Researcher: This site on the malonate decarboxylase acyl carrier protein from Pseudomonadota mixes greasy and charged side chains across a set of strands. An antibody Fv has to cover the first kind without leaving the second stripped of water and unpaired.

The target is: MQTLSFRHKAKRRLSGKKDQAIIGVVASGNLEVLLERVLPETACEVDIATPLNGYDETWKAVVAEFVERTSPGGLRISINDGGARPDTVYLRLMQGSALMEAE

The starting Fv is: VH: EVQLVESGGGLVQPGRSLRLSCAASGFTINTLILNWVRQAPGKGLEWVSGIRITNGKTSYADSVQGRFTISRDNGKNSLYLQMNSLRAEDTALYFCAKYIQLFGPGSNKGVWGQGTMVTVSS VL: QSELTQPRSVSGSPGQSVTISCTGSSSNTGRLDNVHWYQQHPGKAPKLLISGSSDRASGVPDRFSGSKSGNTASLTISGLQAEDEADYYCQSSVGDEDILVFGTGTDVTVL

This is the structural model for those sequences.
Amino acid sequence: MQTLSFRHKAKRRLSGKKDQAIIGVVASGNLEVLLERVLPETACEVDIATPLNGYDETWKAVVAEFVERTSPGGLRISINDGGARPDTVYLRLMQGSALMEAE
Amino acid sequence: EVQLVESGGGLVQPGRSLRLSCAASGFTINTLILNWVRQAPGKGLEWVSGIRITNGKTSYADSVQGRFTISRDNGKNSLYLQMNSLRAEDTALYFCAKYIQLFGPGSNKGVWGQGTMVTVSS
Amino acid sequence: QSELTQPRSVSGSPGQSVTISCTGSSSNTGRLDNVHWYQQHPGKAPKLLISGSSDRASGVPDRFSGSKSGNTASLTISGLQAEDEADYYCQSSVGDEDILVFGTGTDVTVL
Repeated sequence: MQTLSFRHKAKRRLSGKKDQAIIGVVASGNLEVLLERVLPETACEVDIATPLNGYDETWKAVVAEFVERTSPGGLRISINDGGARPDTVYLRLMQGSALMEAE
Repeated sequence: EVQLVESGGGLVQPGRSLRLSCAASGFTINTLILNWVRQAPGKGLEWVSGIRITNGKTSYADSVQGRFTISRDNGKNSLYLQMNSLRAEDTALYFCAKYIQLFGPGSNKGVWGQGTMVTVSS
Repeated sequence: QSELTQPRSVSGSPGQSVTISCTGSSSNTGRLDNVHWYQQHPGKAPKLLISGSSDRASGVPDRFSGSKSGNTASLTISGLQAEDEADYYCQSSVGDEDILVFGTGTDVTVL
């Protein structure tokens, strides 16, 4: 089990009123993502637990793309990975941000 | 299929200790958030304790703080609640629970065990 | 700390609508955007009905609906049926402390 942590500045607070969302389940090729609105408006943290070693640059790239696309300011994001592919990781992050933006 | 099963309840005297177990199947206990919830006979639901994977944070209701300890063992895929200094008011059915949200309409679900009964009586 | 108050009981005849309120204290008014609702039949574990104040859970009939207004979240059961006779609980969280709070519970009776 490897753990990774990324801190980013976001351009703006992620919109929406929800203070928490959780999506997914840890299974082979899947991931669980918890999103919490608990940080200052331009702060974003992404913490990852993964069974796979050696994917640091891939995780860094996927997280950076998500932050650039969505500007998830104010969120602490926790990922429990079951060995998901990068496109599945990105999909779950986008789905989670959409849940946070819902009314 | 995703399932939680509690065990370890029983009849104990006040001041004694008891350890509850919650076995997970269909998912890893090393999940982001898990909770213990209890229900005294004829009463409502009361949150007891929760655990989070990413920072190891544990949380407790005021009524059990300092007496109860939540933990997990990934090797046994199980959640535990160590209950010390038990009181009559701890008598309840104890559930472990997880909320799962999948994307799409109507895909959310709660996963609750059937509970394990703890009776604290002289 | 934070309290979620529900009416002790509500009743209705088959086919009618009933509404259960869940009122937060003034200190947690903004937390009603993420309220969960549970149904519990006697002797059974709670069943999730509504998450996120308005999102029906898997397998839940659309006669169950959730909403919020100000300091109050609401569960409405329309077209009341005999099997809806049960206890109902709302649940929210307190700040970033990862502390959950259940409502006081409501006994729904079908007349």

Modeller: Every structure and outcome here is computed, with no experiment behind it. H: and L: mark the binder's heavy and light chains, each numbered sequentially, and residues without a prefix are the target's. Each candidate is made from, and compared with, the parent, meaning the best design so far.

Researcher: What is the expected effect of H:N30G/H:R52H on binding?

Modeller: It is expected to diminish binding. In the parent, H:N30 in CDR-H1 makes a backbone hydrogen bond with N80, and H:R52 in CDR-H2 forms a salt bridge with E36, though near the positive R76. The candidate has no reliable pose. Glycine may loosen the loop, and the shorter, mostly neutral histidine may lose the bridge, but their effects cannot be separated.

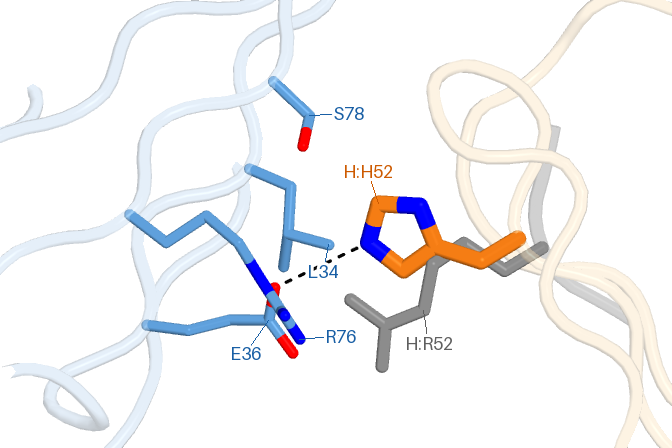
H:R52H, with the old side chain gray, the new one orange, and target L34, E36, R76 and S78 blue. Here and below, any dashes link polar atoms that lie close in one sampled model; the text follows the consensus of the predictions, so the two can differ.

Researcher: Is H:L32D predicted to strengthen or weaken binding?

Modeller: It is predicted to weaken it. This CDR-H1 leucine lies against E32, V33, L34, S78 and N80, with a backbone hydrogen bond to E32. With aspartate, the binder's placement becomes uncertain, plausibly because nonpolar packing gives way to a negative charge beside E32.

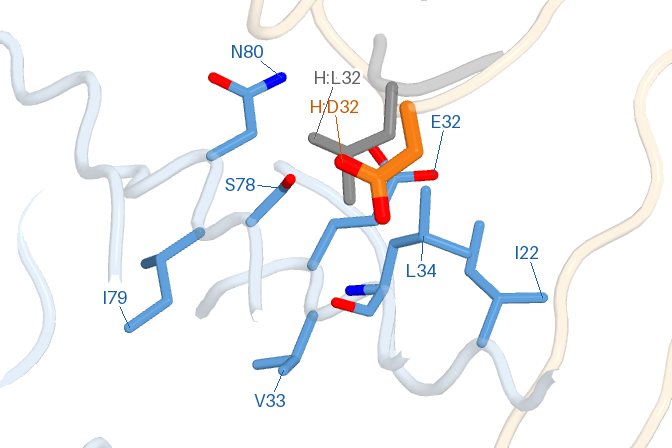
H:L32D laid onto the parent's pose, among target E32, V33, L34, S78 and N80.

Researcher: Does H:I53H raise, lower or preserve binding?

Modeller: It lowers predicted binding. H:I53 in CDR-H2 only grazes A49 and N80, yet histidine leaves no trustworthy pose. A polar ring may fit poorly there, though such light contacts explain little.

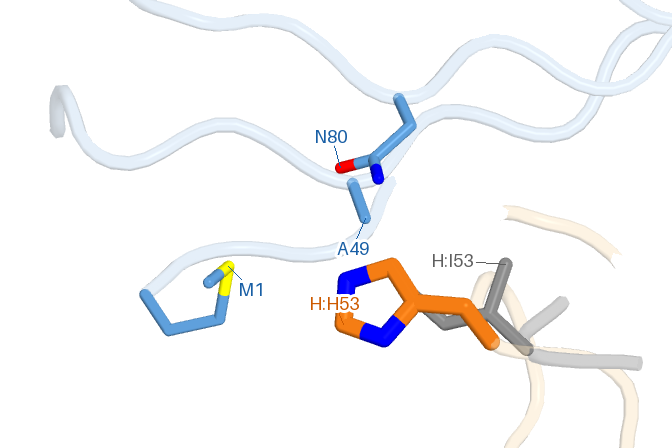
H:I53H near target M1, A49 and N80.

Researcher: Would L:D98I make a stronger or weaker candidate?

Modeller: Weaker, the prediction suggests. L:D98 in CDR-L3 sits near E36, so removing its charge might seem to relieve repulsion. Instead no dependable pose emerges, which that contact does not explain.

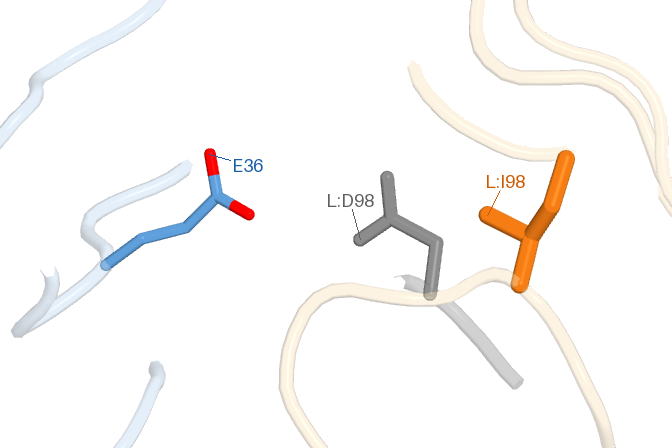
L:D98I beside target E36.

Researcher: Following L:D33K, how does the binder compare with the parent?

Modeller: It is predicted to bind better, and the swap is carried forward. The CDR-L1 aspartate brushes K17 and K18, while the lysine has no lasting partner. Elsewhere, framework residue L:K68 gains a salt bridge with D19, and L:E97 settles against V38. The benefit looks indirect: reversing the charge may ease the light chain's approach to the acidic D19.

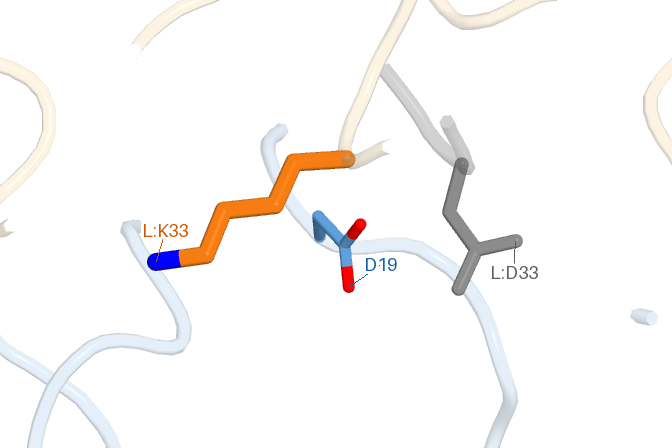
L:D33K near target D19, with the old binder laid onto the new pose.

Researcher: What should I expect from H:N30Y/H:P105N?

Modeller: Diminished binding is expected. The backbone hydrogen bond from H:N30 to N80 disappears, and tyrosine only skims V26 and N80. In CDR-H3, asparagine loses the proline's faint contact with target L99. The pose also shifts, and either swap could be responsible.

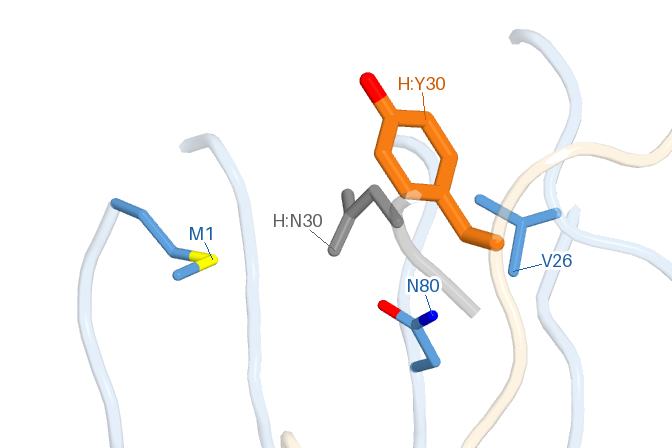
H:N30Y with target M1, V26 and N80.

Researcher: Does H:I33K strengthen or weaken binding?

Modeller: It is predicted to weaken it. At this CDR-H1 position both side chains rest on L34, but L:E97 loses its contact with V38. Lysine's flexible chain and charged tip probably suit a leucine neighbour less well than branched, nonpolar isoleucine does.

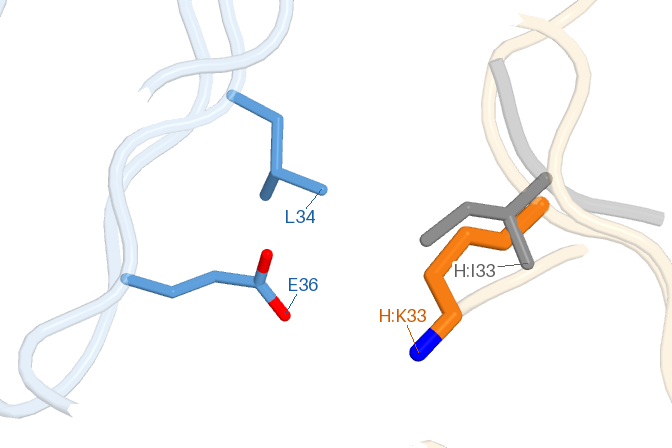
H:I33K beside target L34 and E36.

Researcher: Is binding raised, lowered or preserved by H:N30Y/L:R31H?

Modeller: Predicted binding is lowered sharply. The parent links H:N30 to N80 and has a salt bridge from L:R31, in CDR-L1, to D19. The candidate cannot be placed with confidence. Polar links on both chains may be disturbed, but this pair does not show each swap's share.

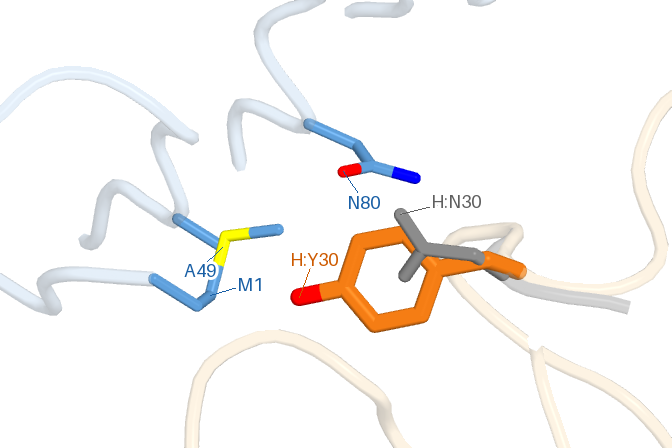
H:N30Y with target M1, A49 and N80.

Researcher: Is H:L32N a stronger or weaker candidate?

Modeller: Weaker, as modelled. Asparagine keeps none of the leucine's contacts with E32, V33, L34, S78 and N80. Since it is neutral, repulsion alone is unlikely to explain the aspartate result. Losing hydrophobic packing fits both.

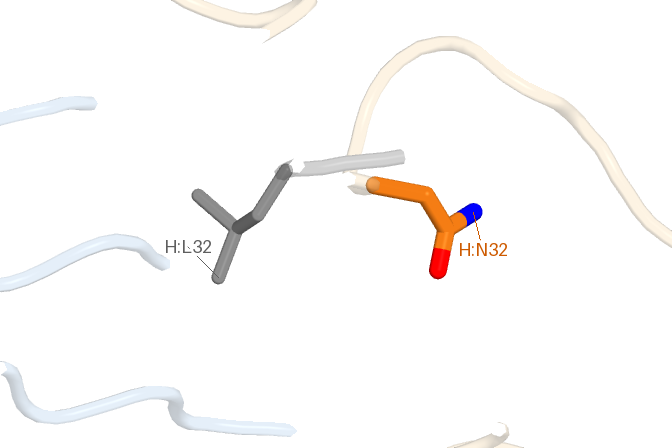
H:L32N, with the old binder laid onto the new pose and no target residue close enough to draw.

Researcher: How does H:P105A compare with the parent?

Modeller: It is predicted to bind comparably, so the parent stays. A glancing contact with target L99 gives way to an equally faint one with I22. The proline ring seems to contribute little that alanine cannot.

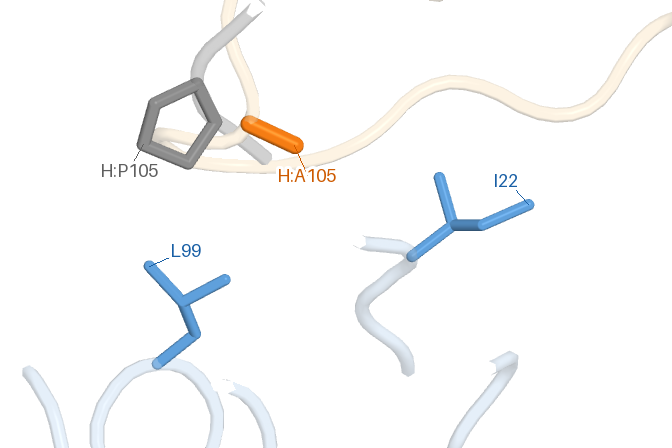
H:P105A with target I22 and L99.

Researcher: What is the expected effect of H:N30Y alone?

Modeller: It is expected to diminish binding greatly. Where asparagine has its hydrogen bond with N80, tyrosine yields no credible pose, perhaps because the ring is too bulky for that loop arrangement. This swap could account for both earlier pairs containing it, although the milder loss alongside H:P105N is unexplained.

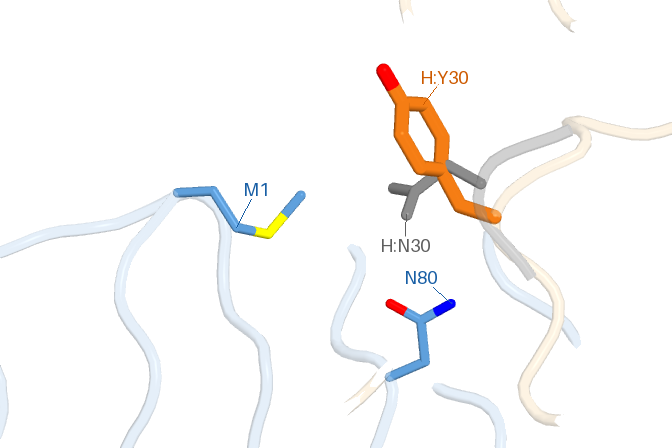
H:N30Y with target M1 and N80.

Researcher: Is L:N34I predicted to strengthen or weaken binding?

Modeller: It is predicted to strengthen it, and joins L:D33K in the parent. The CDR-L1 asparagine makes a backbone hydrogen bond with D19 and leans on Q20. Isoleucine gives up that bond but packs across D19, Q20, E36 and V38. Its branched hydrocarbon probably suits both the valine and the carbon stems of the polar residues.

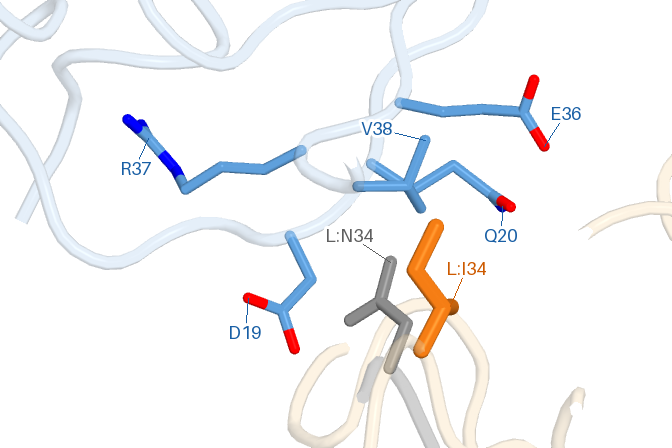
L:N34I among target D19, Q20, E36 and V38, with the old binder laid onto the new pose.

Researcher: Does H:T58L/H:N108V raise, lower or preserve binding?

Modeller: It raises predicted binding, and both swaps are kept. Neither H:T58 in CDR-H2 nor its replacement holds a target contact. In CDR-H3, valine just reaches I22, where asparagine has no stable partner, and L:K33 now rests on V38. Extra nonpolar surface near I22 may help, but neither swap can be credited alone.

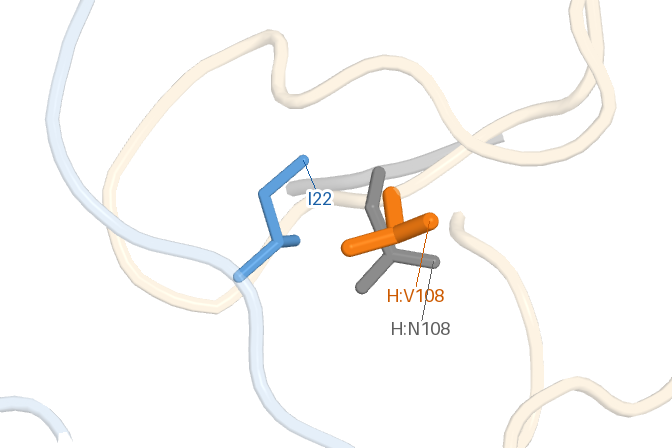
H:N108V near target I22.

Researcher: Would H:L32H/L:I34T be stronger or weaker?

Modeller: Much weaker, by the prediction. Histidine loses the leucine's packing against E32, L34, S78 and N80, while threonine retains only D19 of the isoleucine's partners. The binder shifts, breaking the hydrogen bond from H:T31 to E32 and parting H:I53 from A49 and H:L102 from I23. Making both packing positions more polar probably undermines both chains' hold.

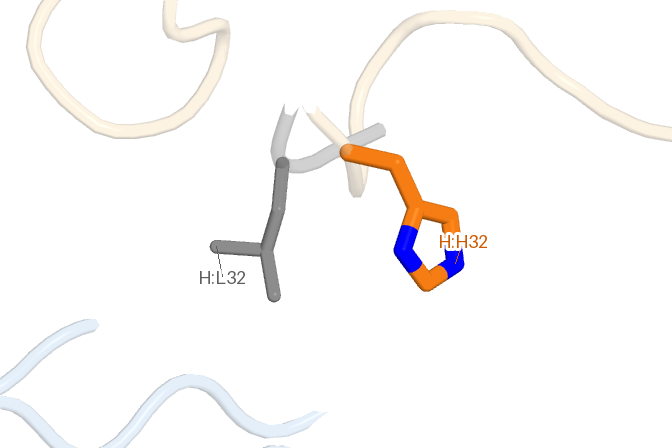
H:L32H, with the old binder laid onto the new pose and no target residue within drawing range.

Researcher: Following L:H36Q, how does binding compare?

Modeller: Predicted binding is comparable, and the swap is not kept. Both side chains at this CDR-L1 position sit at the fringe of Q20. H:Y99 gains a hydrogen bond to Q20 without evident benefit, perhaps because it merely replaces one with water.

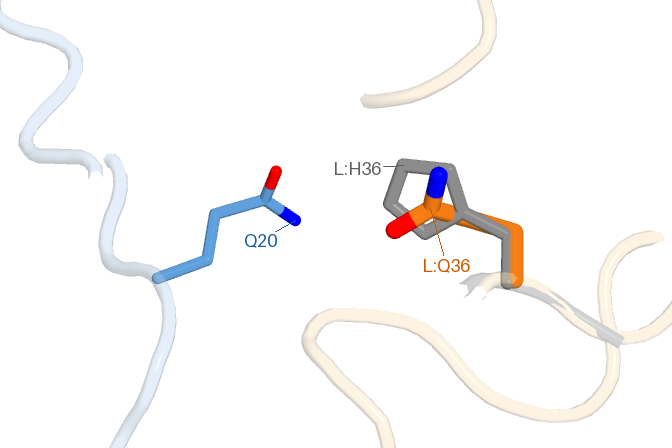
L:H36Q beside target Q20.

Researcher: What effect is expected from H:L32N/L:D98W?

Modeller: It is expected to diminish binding. Asparagine keeps only L34 of the leucine's partners. In this parent L:D98 forms a salt bridge with R76, which tryptophan replaces with packing. H:T28 gains contact with V26 and H:I33 with L34, but H:I53 leaves A49 and N80, and H:T54 leaves I48. Since H:L32N alone is unfavorable in an earlier parent, the tryptophan's own effect is unclear.

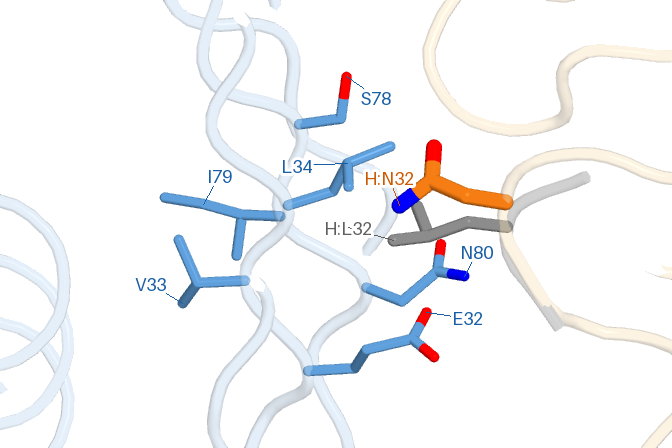
H:L32N among target E32, L34, S78 and N80.

Researcher: Does H:T28S/H:I100L strengthen or weaken binding?

Modeller: Neither; predicted binding stays about the same, and the parent stands. Serine drops a marginal CDR-H1 contact with V26. In CDR-H3, isoleucine lies on I22 whereas leucine lies on Q20. Both swaps conserve side-chain chemistry, which may be why the pair is tolerated.

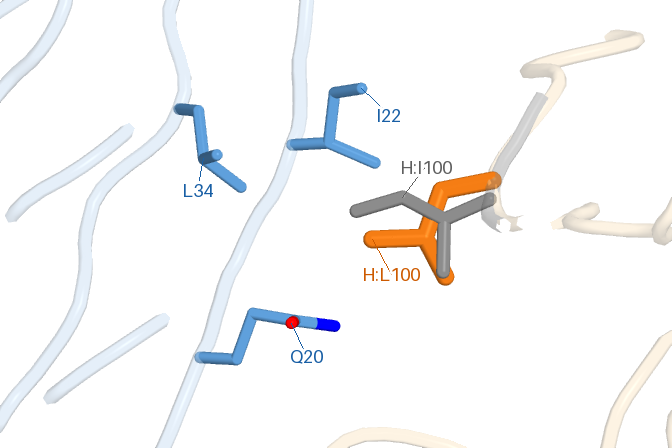
H:I100L with target Q20, I22 and L34.

Researcher: Does H:L32Q/H:T54Y raise, lower or preserve binding?

Modeller: It lowers predicted binding. Glutamine touches and hydrogen-bonds to E32 but gives up L34, S78 and N80. In CDR-H2, tyrosine trades the threonine's seat on D47, I48 and S78 for one on L34, S78, I79 and N80, also hydrogen-bonding to E32. H:N55 gains contact with D47, while H:T31 loses its bond to E32 and H:I53 its packing. The new contacts apparently fail to repay those displaced, though the swaps are not separated.

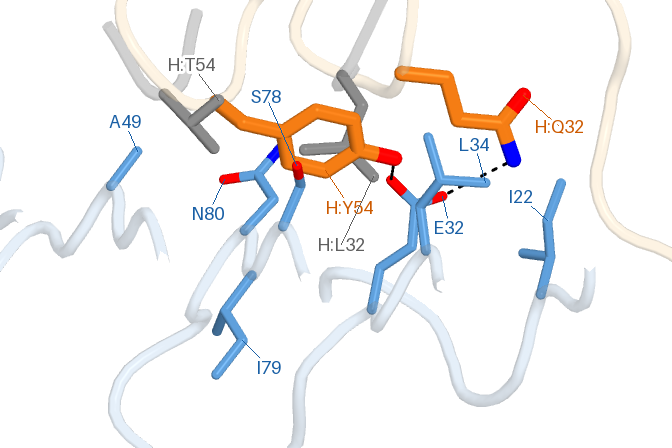
H:L32Q/H:T54Y among target E32, L34, S78, I79 and N80.

Researcher: Which design comes out best overall?

Modeller: The one carrying H:T58L/H:N108V/L:D33K/L:N34I. Its predicted binding is far better than the start's, and its interface is modelled with confidence.

Its sequence is: VH: EVQLVESGGGLVQPGRSLRLSCAASGFTINTLILNWVRQAPGKGLEWVSGIRITNGKLSYADSVQGRFTISRDNGKNSLYLQMNSLRAEDTALYFCAKYIQLFGPGSVKGVWGQGTMVTVSS VL: QSELTQPRSVSGSPGQSVTISCTGSSSNTGRLKIVHWYQQHPGKAPKLLISGSSDRASGVPDRFSGSKSGNTASLTISGLQAEDEADYYCQSSVGDEDILVFGTGTDVTVL

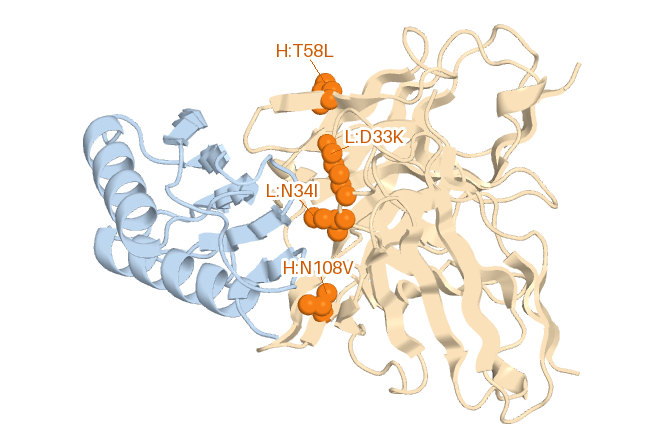
The whole final complex, with the target pale blue, the binder pale orange, and side chains that differ from the start as orange spheres.

Researcher: What does this target want from a binder?

Modeller: The predictions favor hydrophobic side chains on the strands, with polar partners around them. The clearest cases are leucine at H:32, against E32, L34, S78 and N80, and isoleucine at L:34, across D19, Q20, E36 and V38. Single swaps also favor asparagine over tyrosine at H:30, isoleucine at H:33 and H:53, and lysine over aspartate at L:33. H:T54 covers D47, I48 and S78, while the aliphatic H:I100 and H:L102 cover the I22 and I23 patch.

The best model pairs charges as well: H:K98 with E32, H:R52 with E36, L:K68 with D19, L:D55 with K18, and both L:E97 and L:D98 with R76. H:T31 adds a hydrogen bond to E32. Most of these pairings are not probed by any swap.

The predictions tolerate modest changes at H:28, H:100, H:105 and L:36. They disfavor polar or charged replacements for H:L32, a bulky ring at H:30, lysine at H:33, histidine at H:53, and replacing the acid at L:98 merely because a like charge sits nearby.